Varying a helical minibinder against a Nocardiopsis carboxylesterase

An arginine on a surface loop marked the binding site on the target, pimeloyl-ACP methyl ester carboxylesterase from Nocardiopsis. Around it lay more arginines, exposed backbone and a small leucine patch, all facing a 64-residue minibinder. None of the binders described here was made or assayed; their structures and binding effects alike are predictions.

Target sequence: MERFVPGETPLRCTVEYGDPENGLPPVLFLHGFGSSHELNWVRAGWPAALQGRTLIGLDLRGHGGSGRPHRDGAYAPAEIAADAERVLDALDTPRADLLAYSMGSRNAWELALRRPERVRRAVLAGFGPRDPFAGADLDRLDTDPSPFGRLFQSVLELPGNEPGALAACARGQAAHPFTAEPAPEAPLLFVAGERDAIAEGVEELAAGCGAPVVRVPGRTHANAVSARAFKEAVRDFLAREPSGAVSEPQGGGPRA

Starting binder: MLEKLNRIEAILEEIEQELGKIRVALIKSGDNSEATARIFKQTHDMFDIIDDLEAIVKKMKEAL

Predicted structure:
């Protein structure tokens, strides 16, 4: 079901209701730069992989069917975290699990940090502590030869992406460099393809957070999201009891 | 033996790259048809097959 959350920047989201009796919160998906919920998650087979969960898809601001501000400050990680909270509020969802990829993981970290009561668990995929904008001329992205400049140019070949909004997105995100301190208190799982250069350093980041890392053999930044091994790791991690709520001795609970 | 196993890995990488190109072309087309959705699924299934083959080659190299 498609829904539009009103505001200065209107947000397109989707809801697929699962089994409310499974006792697990909804899963909120956060896609990567230049993508959308449909492209990043639905076409990668995630609705089937998480069958039984309530699934909340979000097109991030500047992307998909959501509003597209051209102001750099509109894309600060805090603004995107506030968007996610607006979506949860509009859907009467006090708490969610997060499943995020690439830039979506940067913003999922921000949400989990700022609103720990809203986040049960977070999967941060295709993500690492290194500056993804390193060497980029953010004012000349259309011709910039850096790794991010090439990514920018490639995502503009996709239908529906608007150069001005995506450039503002890149500048807004880059103005707020990632730092690992403080870390969210929610249980985290990091996942990345074995050949994913964007995730370089994620093992060190994860060790500092006390979180596991799953590397998907043979996979790149572009194709790890569809992998069977990634889906299995996520299902296992999101099926667990909250790490801070050890009130029931049910170690052999429903695990599948 | 090792040179042959390295060659097989290189061939698998070439196939992976061609599947990536097919996926990008489908995305760029903007086509949301049922046929396109099936082709997307087929490319994902083929990536998983490549994963299985790479795992087999890795085991063979470890046995050398």
């Amino acid at each position: 079901m498609e829904r539009f959350v009103p505001g200065e920047t209107p947000l397109r989201c989707t809801v697929e209701y699962g089994d409310p009796e499974n006792g697990l919160p909804p899963v909120l998906f956060l896609h990567g730069f230049g993508s959308s919920h449909e492209l990043n998650w639905v076409r990668a087979g995630w609705p089937a992989a998480l069958q039984g969960r309530t699934l909340i898809g979000l097109d991030l601001r500047g992307h998909g069917g959501s509003g597209r501000p051209h102001r750099d400050g509109a894309y600060a990680p805090a603004e995107i975290a506030a968007d996610a909270e607006r979506v949860l509020d509009a859907l009467d969802t006090p708490r969610a699990d997060l499943l995020a990829y690439s830039m979506g993981s940067r913003n999922a970290w921000e949400l989990a940090l700022r609103r720990p009561e809203r986040v049960r668990r977070a999967v941060l995929a295709g993500f690492g502590p290194r500056d993804p904008f390193a060497g980029a001329d953010l004012d000349r992205l259309d011709t910039d030869p850096s790794p991010f400049g090439r990514l920018f140019q490639s995502v503009l070949e996709l239908p529906g992406n608007e150069p001005g909004a995506l450039a503002a997105c890149a500048r807004g995100q880059a103005a707020h460099p990632f730092t690992a301190e403080p870390a969210p208190e929610a249980p985290l799982l990091f996942v990345a393809g074995e050949r994913d250069a964007i995730a370089e350093g994620v093992e060190e980041l994860a060790a500092g957070c006390g979180a596991p890392v799953v590397r998907v053999p043979g996979r790149t930044h572009a194709n790890a999201v569809s992998a069977r091994a990634f889906k299995e790791a996520v299902r296992d991690f999101l099926a667990r009891e909250p790490s801070g709520a050890v009130s029931e001795p049910q170690g052999g609970g429903p695990r599948a | 033996m090792l040179e042959k196993l390295n060659r097989i890995e290189a061939i698998l990488e070439e196939i992976e790259q061609e599947l990536g190109k097919i996926r990008v072309a489908l995305i760029k087309s903007g086509d949301n048809s049922e046929a396109t959705a099936r082709i997307f699924k087929q490319t994902h299934d083929m990536f998983d097959i490549i994963d299985d083959l790479e795992a087999i080659v890795k085991k063979m190299k470890e046995a050398l």

The binder's first helix ran past the target's Arg195, Ala222 and Leu158, while its second met Arg43, Arg219 and Arg228. Each step edited the parent sequence, meaning the best design up to that point.

The first step combined E13S and D48E. The binder's Glu13, in the first helix, grazed the target's Arg195. Asp48, in the second, formed a salt bridge with the target's Arg219 and lay against Arg228, hydrogen-bonding to its backbone. Computationally, this variant bound far less favorably than the parent sequence, and it could not be placed reliably. The longer glutamate may have misaligned the contacts at position 48, although the edits were not separated.

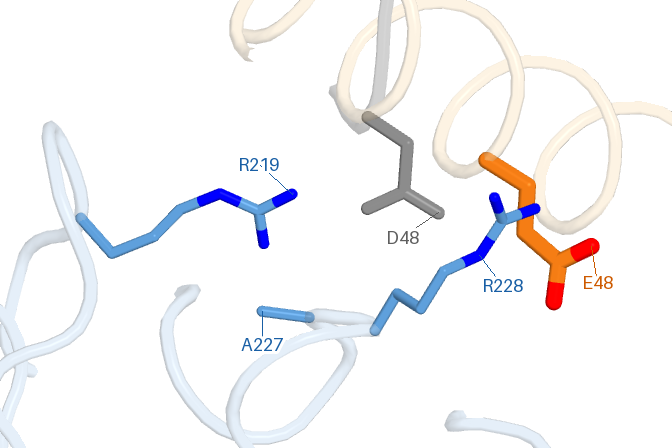
D48E near the target's Arg219, Ala227 and Arg228, with the old side chain gray, the new one orange and target residues blue. The close-ups each come from a single predicted structure, whose polar contacts are dashed; only those that persist from model to model count as bonds in the text.

Next, I27M replaced a first-helix isoleucine that rested on the target's Leu39 and Leu158. The model indicated greatly improved binding, and the variant became the parent sequence. Met27 lay against Leu158 alone, so the contacts did not explain the gain. Perhaps its flexible, unbranched chain fitted the hydrophobic patch more comfortably.

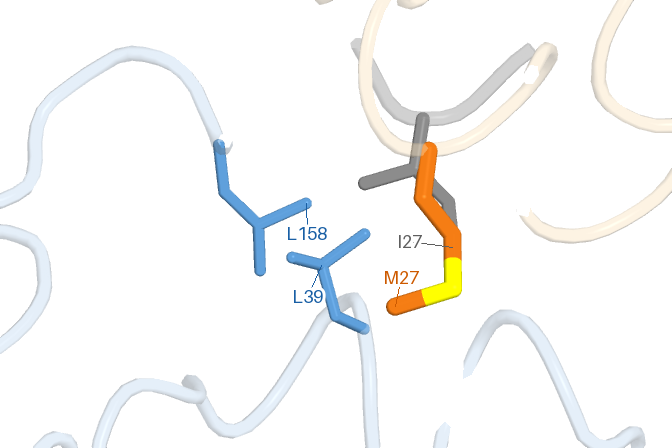
I27M beside the target's Leu39 and Leu158.

R23Q and F40I changed both helices. The binder's Arg23 had touched the target's Ala222 and hydrogen-bonded to its backbone, while Phe40 leaned on the target's Arg43. The predicted verdict was reduced binding. Ile40 still reached Arg43, but Gln23 had no lasting partner and Met27 slipped off Leu158. Losing a flat aromatic face against the arginine may have contributed.

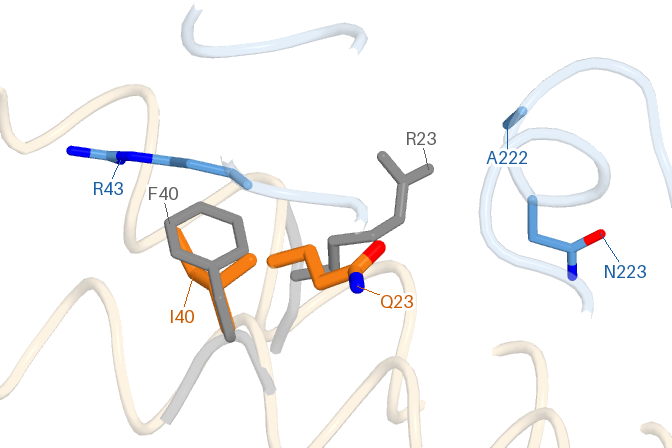
F40I and R23Q with the target's Arg43, Ala222 and Asn223.

R23V then altered only the arginine that held the target's Ala222. With this edit, binding was expected to persist about unchanged, and the parent sequence was kept. Val23 made no stable contact, and the binder's Glu16 lost a hydrogen bond to the target's Asn223. Both hydrogen bonds therefore seemed dispensable, which cast some suspicion on F40I in the preceding step.

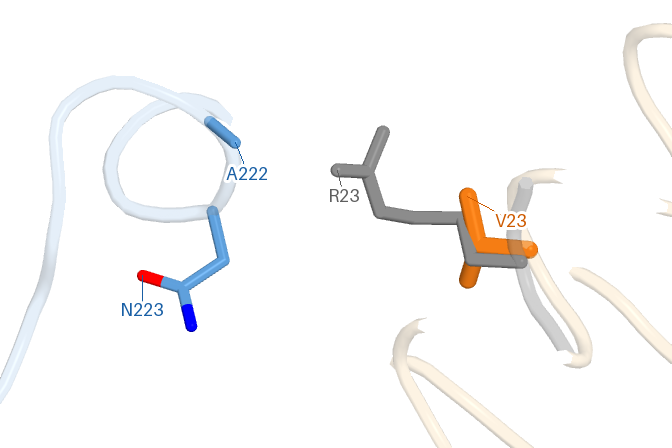
R23V near the target's Ala222 and Asn223.

M27L and F40Y replaced the binder residues lying against the target's Leu158 and Arg43, respectively. Set against the parent sequence, the variant's predicted binding was judged far worse. Tyr40 stayed on Arg43, whereas Leu27 only brushed Leu39, Leu158 and Pro159. Looser packing by the branched leucine was a plausible cause, though the tyrosine's added hydroxyl could not be cleared.

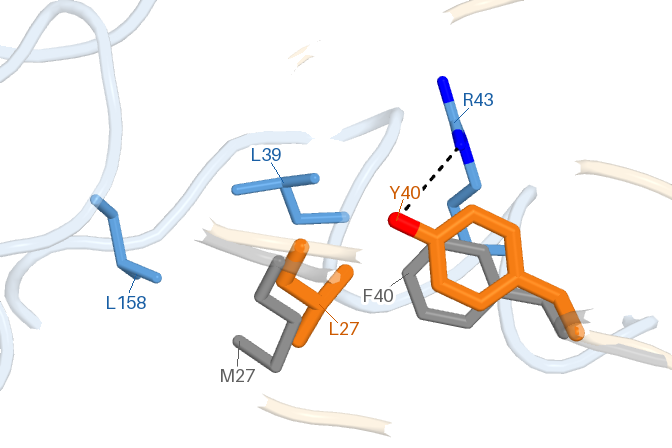
M27L and F40Y with the target's Leu39, Arg43 and Leu158.

S33Y and F47Q followed. Ser33, in the binder's loop, had no regular partner, while Phe47, in the second helix, rested on the target's Arg219 and Asn223. In the computation, this binder compared very unfavorably with the parent sequence. Tyr33 found no partner, and Gln47 retained only Arg219. Elsewhere, the binder's Asp31 gained a backbone hydrogen bond to the target's Arg43, and Arg23 lost its bond to Ala222. Removal of the broad phenyl surface was the likelier cause, but it was not isolated.

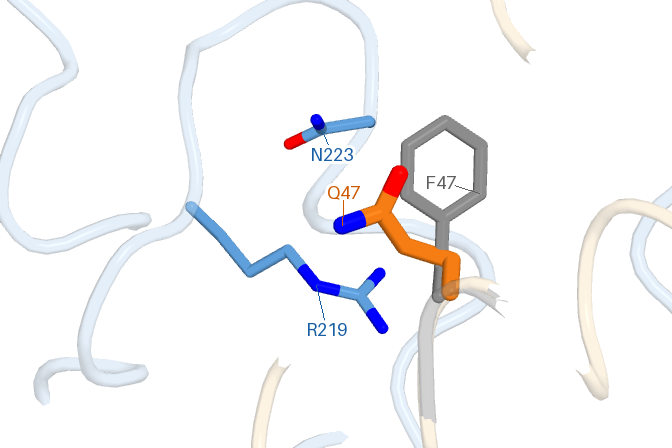
F47Q against the target's Arg219 and Asn223.

D51A removed a second-helix carboxylate that formed a salt bridge with the target's Arg219. Model output pointed to severely impaired binding. Ala51 made no sustained contact, and the binder's Asp31 again bonded to Arg43 through its backbone. Because this edit stood alone, it suggested that the charge pair mattered greatly.

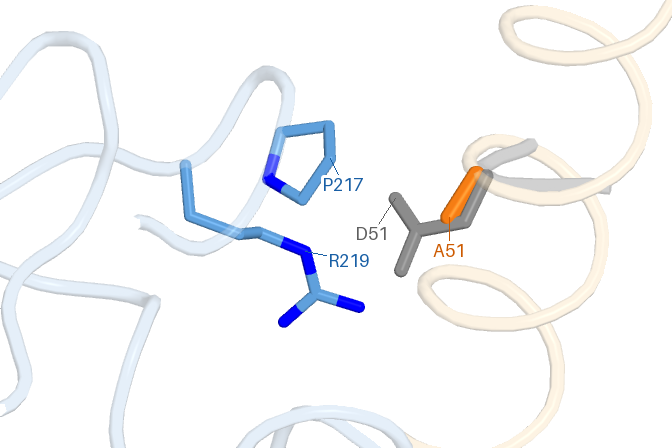
D51A beside the target's Pro217 and Arg219.

M27Y put an aromatic ring in place of the methionine on the target's Leu158. The computed verdict was sharply reduced binding, with no dependable bound arrangement. Tyrosine was probably too bulky or rigid for the space that methionine occupied.

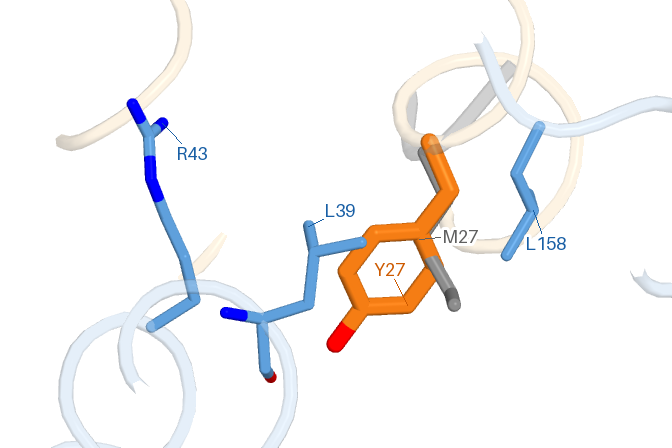
M27Y laid onto the parent sequence's pose, with the target's Leu39, Arg43 and Leu158.

R23I and D51Y changed the binder's partners for the target's Ala222 and Arg219. With both applied, binding was expected to weaken greatly, and the model settled on no clear complex. Since valine had been tolerated at position 23 and alanine had been costly at 51, the missing aspartate was the more probable explanation.

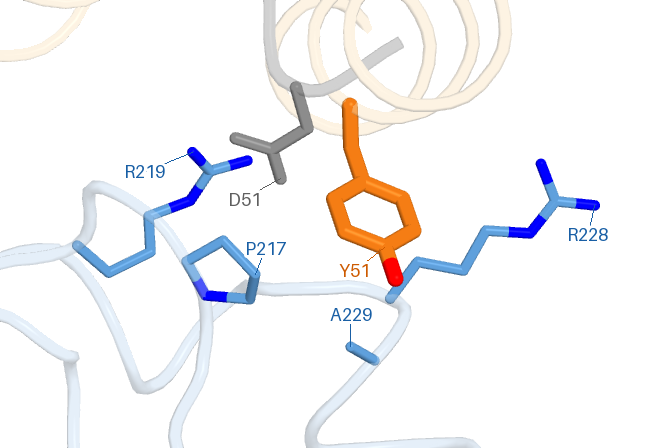
D51Y among the target's Pro217, Arg219, Arg228 and Ala229.

K28H replaced a first-helix lysine that lay along the target's Glu157 and formed a salt bridge with it. Weighed against the parent sequence, its modelled binding was far worse, and its position on the target was uncertain. Histidine, shorter and mostly uncharged at neutral pH, presumably could not maintain the pairing.

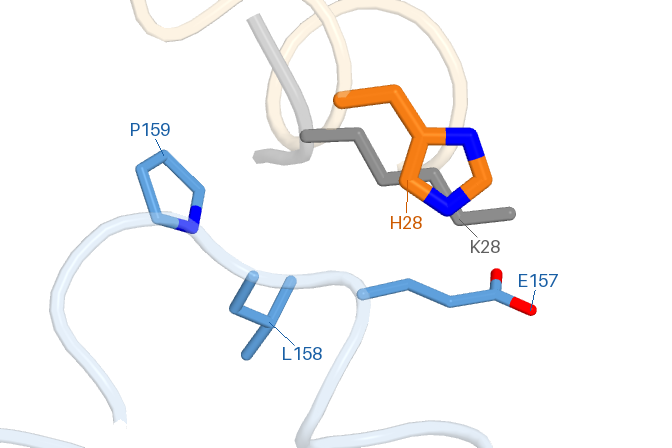
K28H laid onto the parent sequence's pose, near the target's Glu157, Leu158 and Pro159.

D51M returned to the aspartate paired with the target's Arg219. Computationally, the binder carrying it bound much less favorably than the parent sequence, and no trustworthy complex emerged. A long, flexible hydrophobic chain apparently could not stand in for the negative charge.

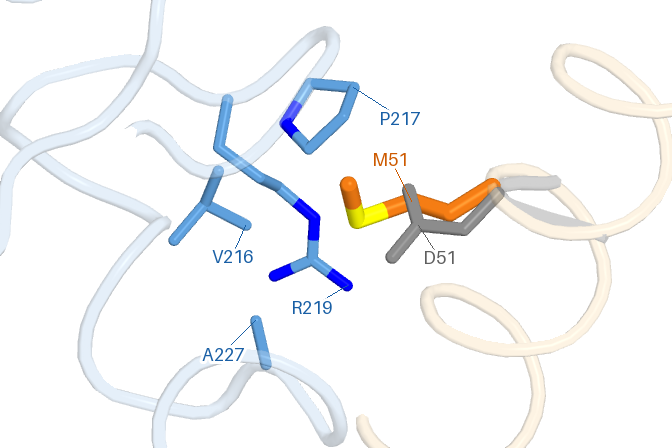
D51M laid onto the parent sequence's pose, with the target's Val216, Pro217, Arg219 and Ala227.

E13I and D48Y removed two binder acids. In this parent sequence Glu13 formed a salt bridge with the target's Arg195, while Asp48 engaged Arg219 and Arg228. The model reported heavily impaired binding and could not seat the variant with confidence. Lost charge pairing or crowding by the tyrosine could each have been responsible.

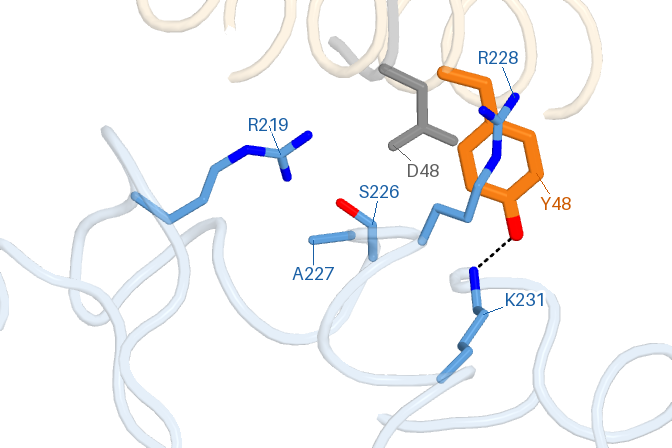
D48Y among the target's Arg219, Ser226, Ala227, Arg228 and Lys231.

E13Q and R23E neutralized the binder's partner for the target's Arg195 and reversed the charge facing Ala222. The predicted verdict was essentially unchanged binding, so the parent sequence stayed. Gln13 merely skimmed Arg195, and Glu23 had no persistent contact. Both positions appeared permissive, unless the two effects had cancelled.

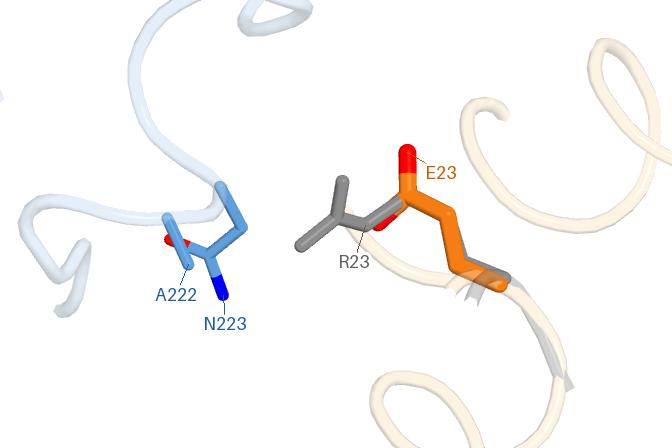
R23E near the target's Ala222 and Asn223.

E16R and I39A came together. The binder's Glu16, in the first helix, hydrogen-bonded to the target's Asn223, whereas Ile39, in the second, had no consistent contact. With these edits, binding was expected to strengthen, and the variant became the parent sequence. Arg16 lay against the target's Gly218 and hydrogen-bonded to its backbone, despite the nearby positive charges of Arg195 and Arg219. Ala39 remained unengaged, and the binder's His44 no longer rested on the target's Ala44. The new backbone contact may have outweighed the repulsion, but neither edit could be credited alone.

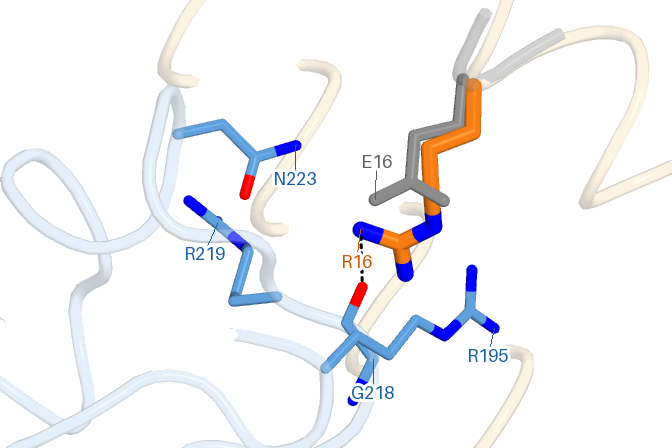
E16R with the target's Arg195, Gly218, Arg219 and Asn223.

D51A and E54R were applied to the second helix of that new parent sequence. Asp51 paired with the target's Arg219, and Glu54 lightly touched Arg195 and Gly218. In the comparison, the variant's predicted binding was judged far worse, and no reliable placement was found. This agreed with D51A alone, leaving the effect of Arg54 unknown.

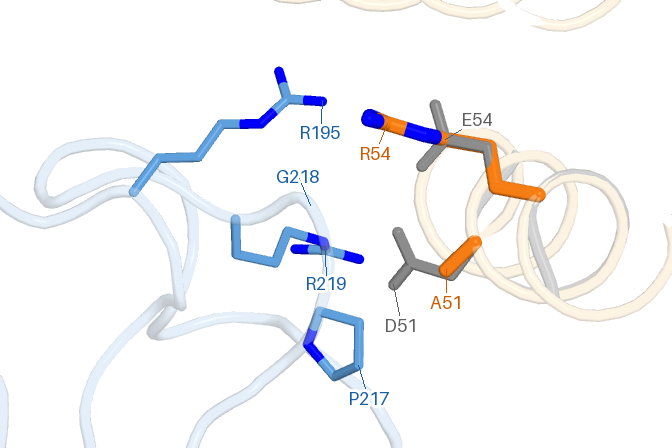
D51A and E54R laid onto the parent sequence's pose, near the target's Arg195, Pro217, Gly218 and Arg219.

The best design overall carried I27M, E16R and I39A, and was predicted to bind far better than the starting binder.

Final binder: MLEKLNRIEAILEEIRQELGKIRVALMKSGDNSEATARAFKQTHDMFDIIDDLEAIVKKMKEAL

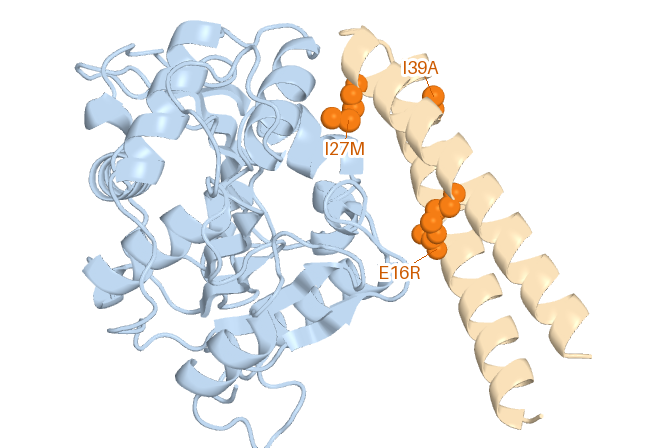
The whole final complex, with the target pale blue, the binder pale orange and side chains that differ from the start as orange spheres.

For this target, the predictions favored an acidic second helix: Asp48 and Asp51 paired with the target's Arg219, with Phe47 packed alongside. The evidence was clearest for Asp51, since the other two were only edited in combination. On the first helix they favored a flexible hydrophobic methionine at 27 against the target's Leu158, and a positive lysine at 28 against Glu157. They also favored Arg16, reaching the target's Gly218 backbone, together with Ala39. The binder's Asn32, Phe40 and His44 surrounded the target's Arg43, and Asp52 paired with Arg228, although none was varied alone. Binder positions 13 and 23 seemed more forgiving. The predictions argued against removing the charge at 28 or 51 and against branched or aromatic side chains at 27, and more tentatively against lengthening Asp48 or giving up the rings at 40 and 47.